Designing a minibinder against a ketosteroid isomerase-like protein

The target is a ketosteroid isomerase-like protein from Bacteroidota, possibly one domain of a longer chain.

Target sequence: MNTAQRNKECTLAFLKALEEMNAQKVADLFAENGKHINPYASGLFSEGAEGKDAIKAYWEPVFPNFEKMEFPVEEIYAMEDPSIVFTKFKGRIKLPNDAGWYENDYYATFKFDEEGKITEYVEIFNPITAARGFGLLDQIK

The starting binder has 65 residues in three helices: MTEEEARKLLRALKRAIQFFGISLNEDFVRRLFDKARESLGPEDEEEYQAARREFERYVEIRKRR

Here is the predicted structure of the unmutated complex.
Amino acid sequence: MNTAQRNKECTLAFLKALEEMNAQKVADLFAENGKHINPYASGLFSEGAEGKDAIKAYWEPVFPNFEKMEFPVEEIYAMEDPSIVFTKFKGRIKLPNDAGWYENDYYATFKFDEEGKITEYVEIFNPITAARGFGLLDQIK
Amino acid sequence: MTEEEARKLLRALKRAIQFFGISLNEDFVRRLFDKARESLGPEDEEEYQAARREFERYVEIRKRR
């Protein structure tokens, strides 16, 4: 398996680990000091997490609050530098108490080390969609 | 804001904290709690304090990891 193919499979494994709501599996895909980066957090969300332990702590407390998570991949590309993967995917989270689904669109880049661990995950989501979905849009200035 | 608007904001914060936990920006959430507090009535005090404690618990979990 070449580097590009391995790294695309690891990217899919990351999204699968999220769908499984398994914070330890998510963290295990990262290098020891790998990073989750939210450049469009926009003052509403955390800007990310640094290190395996912080990445686990980023997800672990919230997974029990979700009924279901889906992250269908729409596009995935190994870049000219095969240590970098670009992907476009949707995120869908089933809300409790029959409140329906929260949905957003994502673009992301993944950077990998030579062992196939994620050194950097950059997540682009629509923060207006998120703020609207939870009734916080009026609080953005 | 009105007391009704503050109550709606508190409910929105509770829901967002339930779903996003420490993925929410700490300063943003704290400012919104403070803003809601200014207009909430005494009947909402227990709900306010419980929601704020839940959020701060997520923050403490993040710091210890």
């Amino acid at each position: 398996m070449n580097t590009a193919q391995r790294n695309k499979e690891c990217t899919l494994a990351f999204l699968k680990a999220l769908e499984e709501m398994n914070a330890q599996k998510v963290a295990d895909l990262f290098a020891e000091n790998g990073k989750h980066i939210n450049p469009y957090a926009s003052g509403l969300f955390s800007e990310g997490a640094e290190g395996k332990d912080a990445i686990k702590a980023y997800w672990e407390p919230v997974f029990p609050n979700f009924e279901k998570m889906e992250f269908p991949v729409e596009e995935i590309y190994a870049m000219e530098d095969p240590s970098i993967v670009f992907t476009k995917f949707k995120g869908r989270i089933k809300l409790p108490n029959d409140a329906g689904w929260y949905e957003n669109d994502y673009y992301a880049t993944f950077k990998f080390d030579e062992e196939g661990k994620i050194t950097e995950y950059v997540e682009i989501f629509n923060p207006i969609t998120a703020a609207r979905g939870f009734g916080l849009l009026d609080q953005i200035k | 804001m009105t007391e009704e608007e503050a109550r709606k904001l508190l409910r929105a914060l509770k829901r967002a904290i339930q779903f996003f936990g420490i993925s929410l920006n700490e300063d943003f959430v704290r400012r919104l709690f403070d803003k809601a507090r200014e207009s909430l009535g005494p009947e909402d005090e227990e709900e306010y304090q419980a929601a704020r404690r839940e959020f701060e618990r997520y923050v403490e979990i993040r710091k210890r990891r």

The site combines aromatic and aliphatic target residues (F45, Y58, L95, Y102, F134) with a loop at G43–S46 and a helical stretch from D53 to N65. The binder meets it with the end of helix 1, the following loop, and parts of helices 2 and 3. All structures and effects here are computed, not measured, and may not reflect real binding. Each mutant is built on the current lead and compared with it.

1. With D34E, the binder's predicted affinity holds steady. Neither acid makes a lasting target contact from this spot on helix 2, so the extra methylene has little to act on. D34 stays.

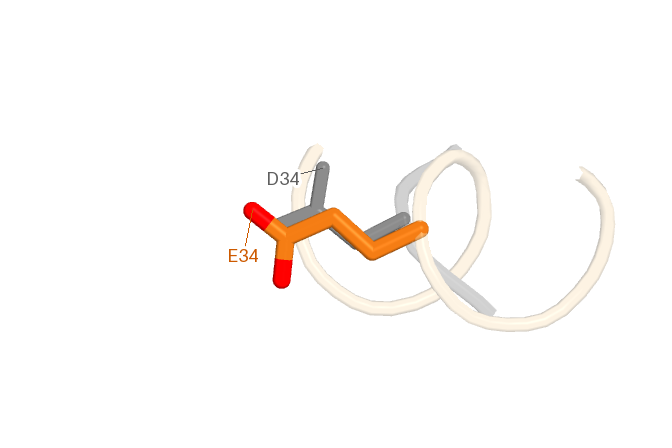
D34E, with no target residue near enough to draw; close-ups show the old side chain in gray, the new in orange and target residues in blue. The close-ups each come from a single predicted structure, whose polar contacts are dashed; a bond that most other predictions lack is treated as absent in the text.

2. If Q18N+F20Y is introduced, binding is expected to weaken. In the lead, Q18 packs and hydrogen-bonds with target N65, while F20 lies against target F45, Y102 and F134. The mutant cannot be placed reliably. Burying a hydroxyl among those rings could be costly, as could shortening residue 18, but the two effects are not separable.

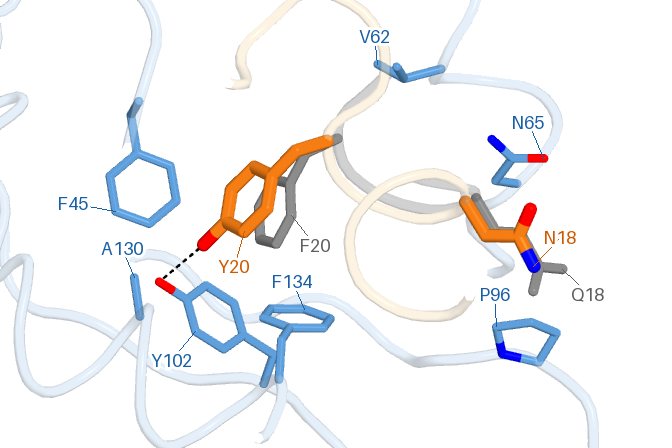
Q18N+F20Y, with target residues including F45, N65, Y102 and F134.

3. In this binder, A16G+I61V reduces predicted binding. A16 rests on target F134 and I61 only grazes target P61; their replacements leave the docking uncertain. Both remove a carbon, and glycine may also loosen helix 1.

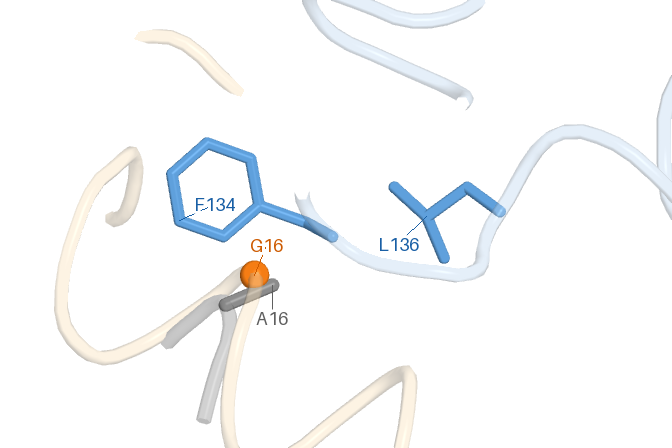
A16G beside target F134 and L136.

4. Per the model, A16M probably lowers affinity. Again no dependable complex emerges. Together with the previous mutant, this suggests that alanine's methyl suits the space against target F134, with little room for a long side chain.

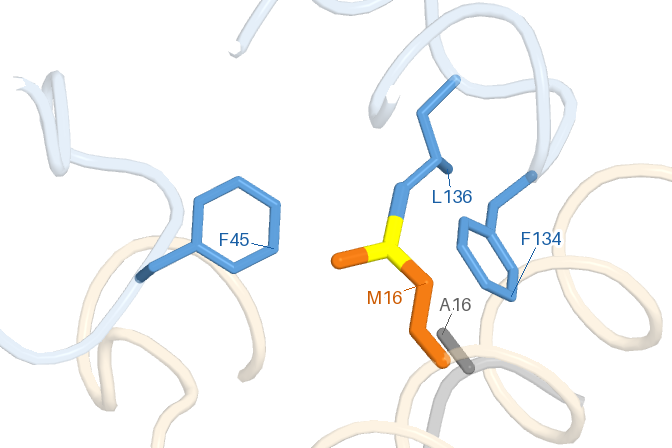
A16M with target F45, F134 and L136.

5. In the modelled complex, I22P+R65A binds more favorably than the current lead. I22 lay on target A57 and Y58; proline instead meets target P61 and may stiffen the binder loop. R65 touched target A57 and paired with E60, but sat near the like-charged K56; alanine sheds both charge interactions and settles on target D53 and A54. Binder Y58 also gains target V62. Either replacement could be responsible, and both are carried forward.

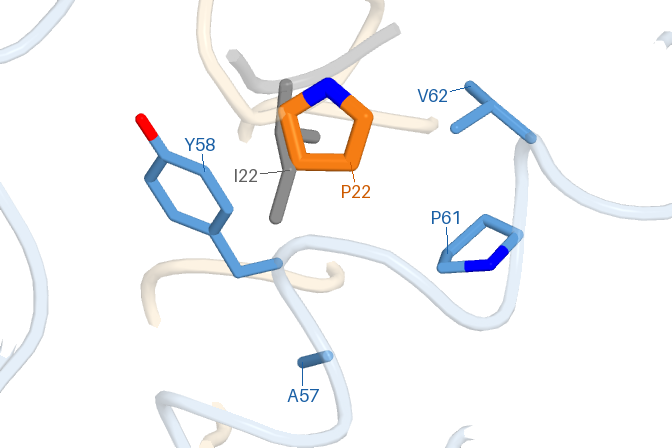
I22P with target A57, Y58, P61 and V62.

6. Next is S23A, predicted to be indistinguishable from the current lead. Both residues make a main-chain hydrogen bond with target S46 and rest on target Y58, so the hydroxyl appears dispensable. Serine stays for now.

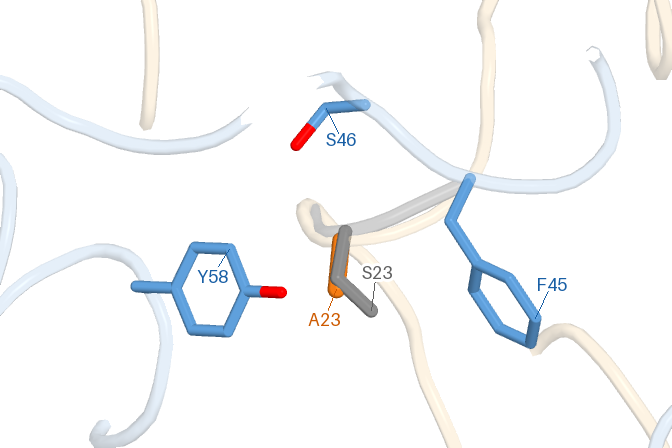
S23A with target F45, S46 and Y58.

7. With F19L+N25Y, predicted affinity falls sharply. F19 had occupied a hydrophobic patch including target L95 and F134, and N25 had followed target G43–F45, bonding backbone to backbone with L44. The mutant has no well-defined position on the target. Leucine may underfill the patch, or tyrosine may crowd the loop.

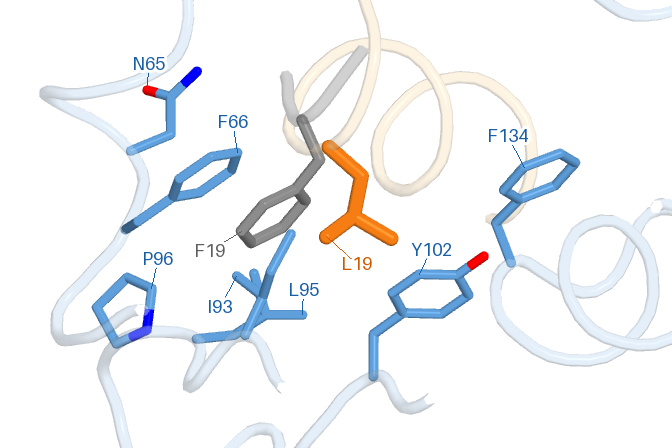
F19L among target F66, I93, L95, Y102 and F134.

8. If R62M is introduced, binding is expected to improve greatly. In the current lead the arginine only brushes target S46, whereas methionine lies across target A54, A57 and Y58. A flexible, uncharged chain plausibly suits this nonpolar helix face. Elsewhere, binder A12 gains target G135, Q18 gains L95 and F20 gains W59, although binder F19 loses target F66 and binder Y58 loses V62. This becomes the current lead.

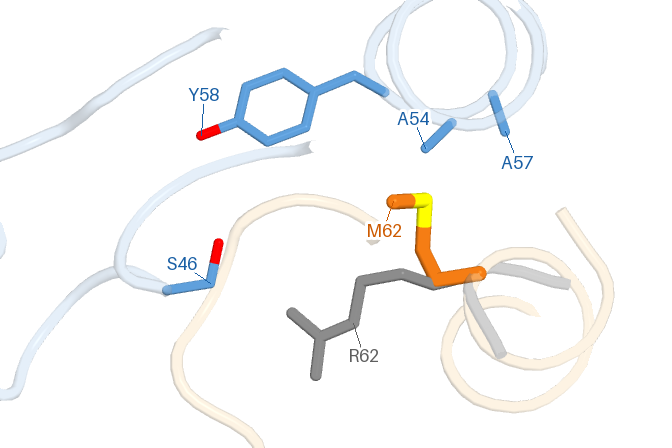
R62M with target S46, A54, A57 and Y58.

9. In this binder, L9K reduces predicted binding. Lysine trades the leucine's packing on target Q139 for a salt bridge to target D138. Meanwhile binder A12 loses target L136, and R15 loses target G133 and F134. An exposed ion pair seems poor compensation for a less snug helix 1, so L9 stays.

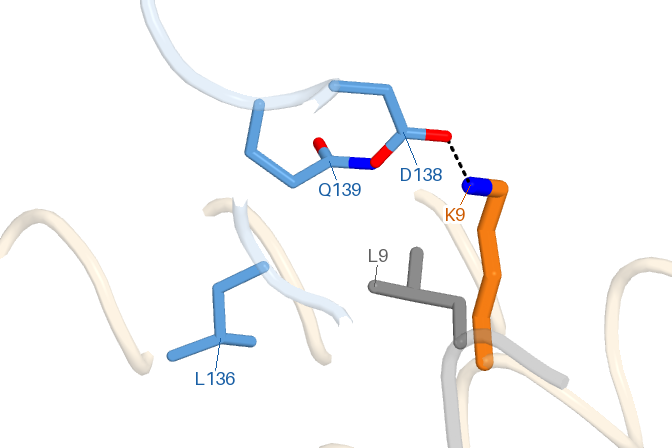
L9K with target L136, D138 and Q139.

10. Per the model, F19M+L32F probably lowers affinity. Methionine keeps target L95, Y102 and F134 but exchanges I93 for F66, while residue 32 moves from target Q139 to L136 and I140. Binder Q18 loses target L95, and F20 loses W59. The new hydrophobic contacts apparently do not make up for a disturbed central fit.

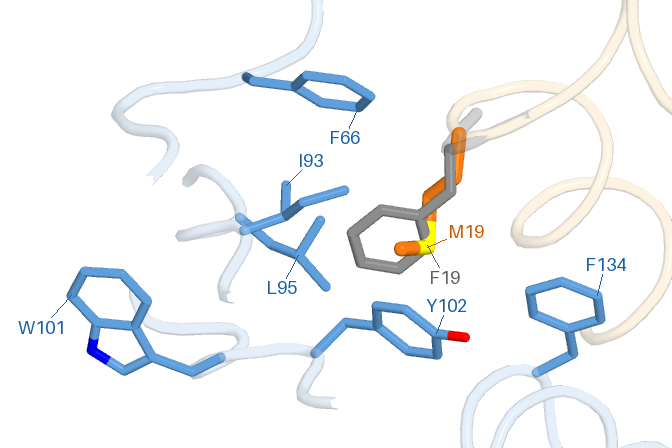
F19M with target F66, I93, L95, Y102 and F134.

11. In the modelled complex, F20L+M62A binds far less favorably than the current lead. Leucine retains target F45 and F134 but misses W59, I93 and Y102, which the ring reached. Alanine gives up methionine's whole patch on the target helix. Both replacements strip away nonpolar surface, and their shares of the loss are unknown.

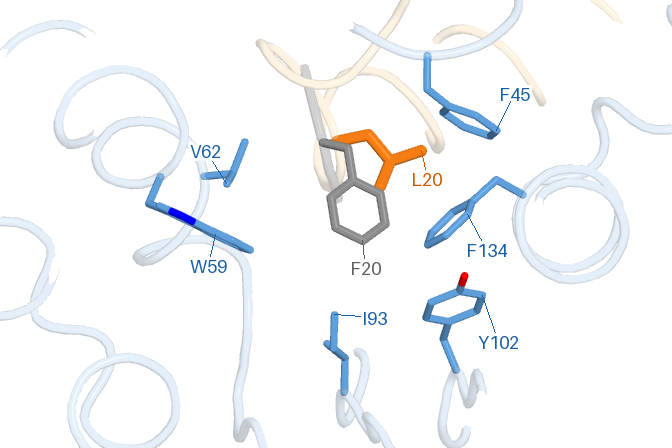
F20L with target F45, W59, I93, Y102 and F134.

12. Next is F19M+Y58M, predicted to be much looser than the current lead. M19 again swaps target I93 for F66, and binder Q18 and F20 again lose target L95 and W59. Residue 58 still touches target P61, though a flexible chain may cover proline less well than an aromatic face does. The contacts alone do not explain why this loss is so large.

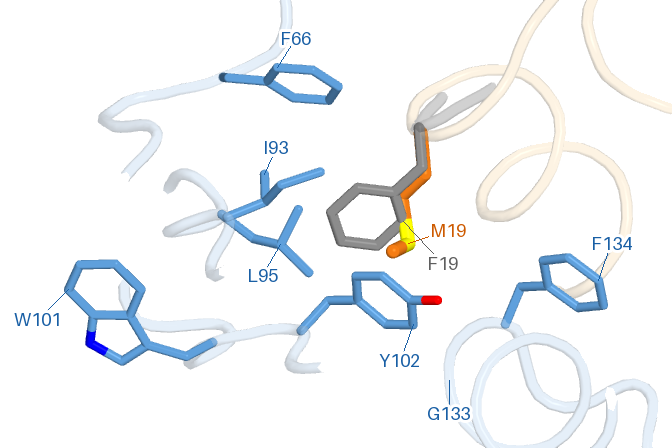
F19M with target residues including I93, L95, W101, Y102 and F134.

13. With L13M+F19I, predicted affinity falls. Residue 13 hardly reaches target L136 in either form. Isoleucine at 19 picks up target F66 but loses I93 and F134, and neighboring F20 loses target W59 and I93. The two binder rings may support each other's fit, although position 19 is never changed alone.

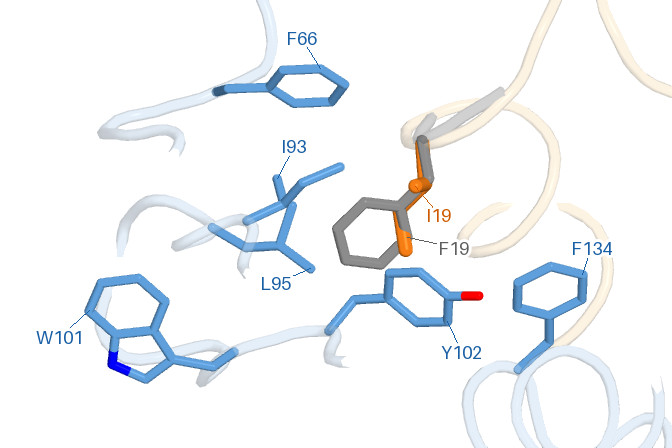
F19I with target F66, I93, L95, Y102 and F134.

14. If G21Y is introduced, binding is expected to weaken greatly. Tyrosine, like glycine, only skims target V62, so direct contact does not explain the result. Binder A12 loses target G135 and L136, and R15 loses F134. Glycine may permit a turn out of helix 1 that other residues would strain.

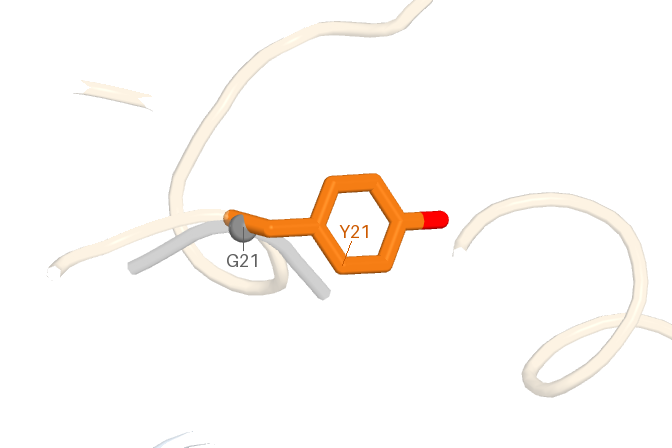
G21Y, with no target residue near enough to draw.

15. In this binder, F20Q+P22V strongly reduces predicted binding. Of the ring's target partners, glutamine keeps only F134. Valine stays on target Y58 but loses P61 and V62. A polar amide is probably a poor match for the aromatic pocket, and the loop also gives up proline's rigidity.

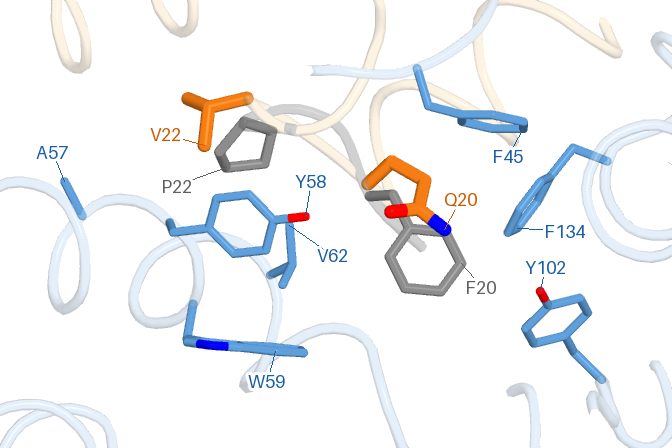
F20Q+P22V with target F45, Y58, W59, V62, Y102 and F134.

16. Per the model, Q18I+S23A probably boosts affinity. Isoleucine keeps the backbone-mediated hydrogen bond with target N65 and the packing on N65 and L95, offering the leucine a more hydrophobic partner. A23 adds a hydrogen bond to target S46, and binder R15 gains one to the backbone of target W101. S23A was neutral in an earlier lead, which hints at a role for Q18I, but neither is tested alone here. Both are carried forward.

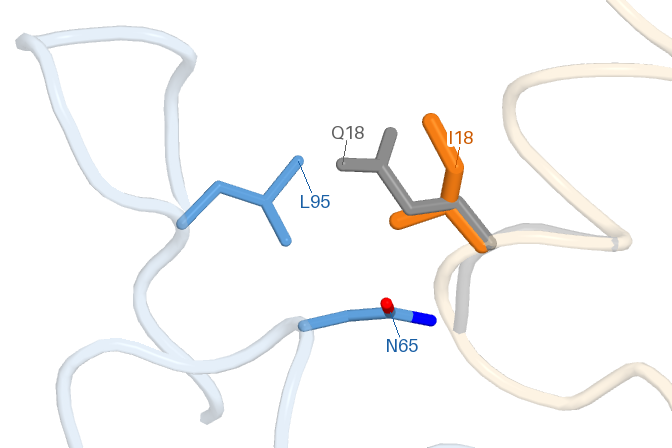
Q18I with target N65 and L95.

17. In the modelled complex, M62L binds far less favorably than the current lead. Methionine here contacts target A57 and Y58; leucine contacts A54 and A57, missing the tyrosine. Binder F20 loses target W59, A12 loses G135, and R15 loses its bond to W101. Hydrophobicity alone seems insufficient, and methionine's longer, unbranched reach is the likely difference.

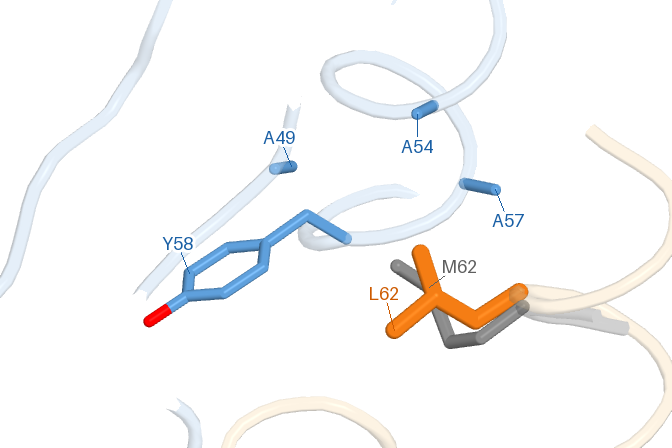
M62L with target A49, A54, A57 and Y58.

The best design is mutant 16, which carries Q18I+I22P+S23A+R62M+R65A and is predicted to bind far better than the start, with a confidently modelled interface.

Final sequence: MTEEEARKLLRALKRAIIFFGPALNEDFVRRLFDKARESLGPEDEEEYQAARREFERYVEIMKRA

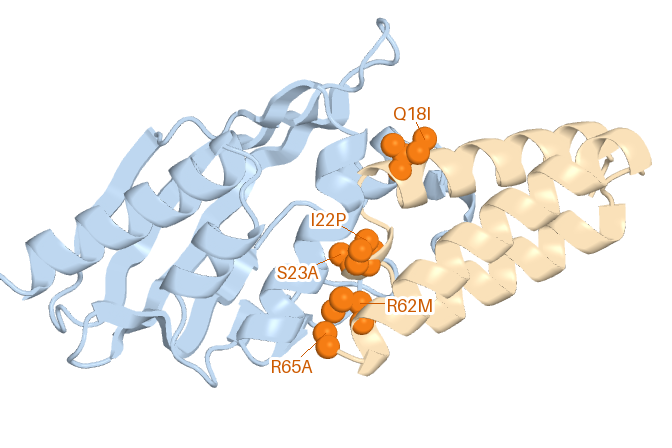
The final complex, with the target in pale blue, the binder in pale orange and side chains that differ from the start as orange spheres.

The predictions favor a hydrophobic center built on binder F19 and F20, which between them contact target F45, W59, I93, L95, Y102 and F134. Every mutant altering either ring fares worse, though each carries a second replacement. Around them, the model prefers alanine at binder 16, glycine at 21 and leucine at 9, and the best design pairs isoleucine at 18 with target L95. Binder residues 23 and 25 hold target S46 and L44 through the main chain, while R15 hydrogen-bonds to the target backbone at A99, W101 and G133.

Against the target's D53–V62 stretch, the predictions favor nonpolar packing: methionine at binder 62 most clearly, with proline at 22 and alanine at 65 supported as a pair. They argue against arginine or leucine at 62, bulk at 16 or 21, smaller or more polar replacements for the central rings, and trading packing at 9 for a surface salt bridge.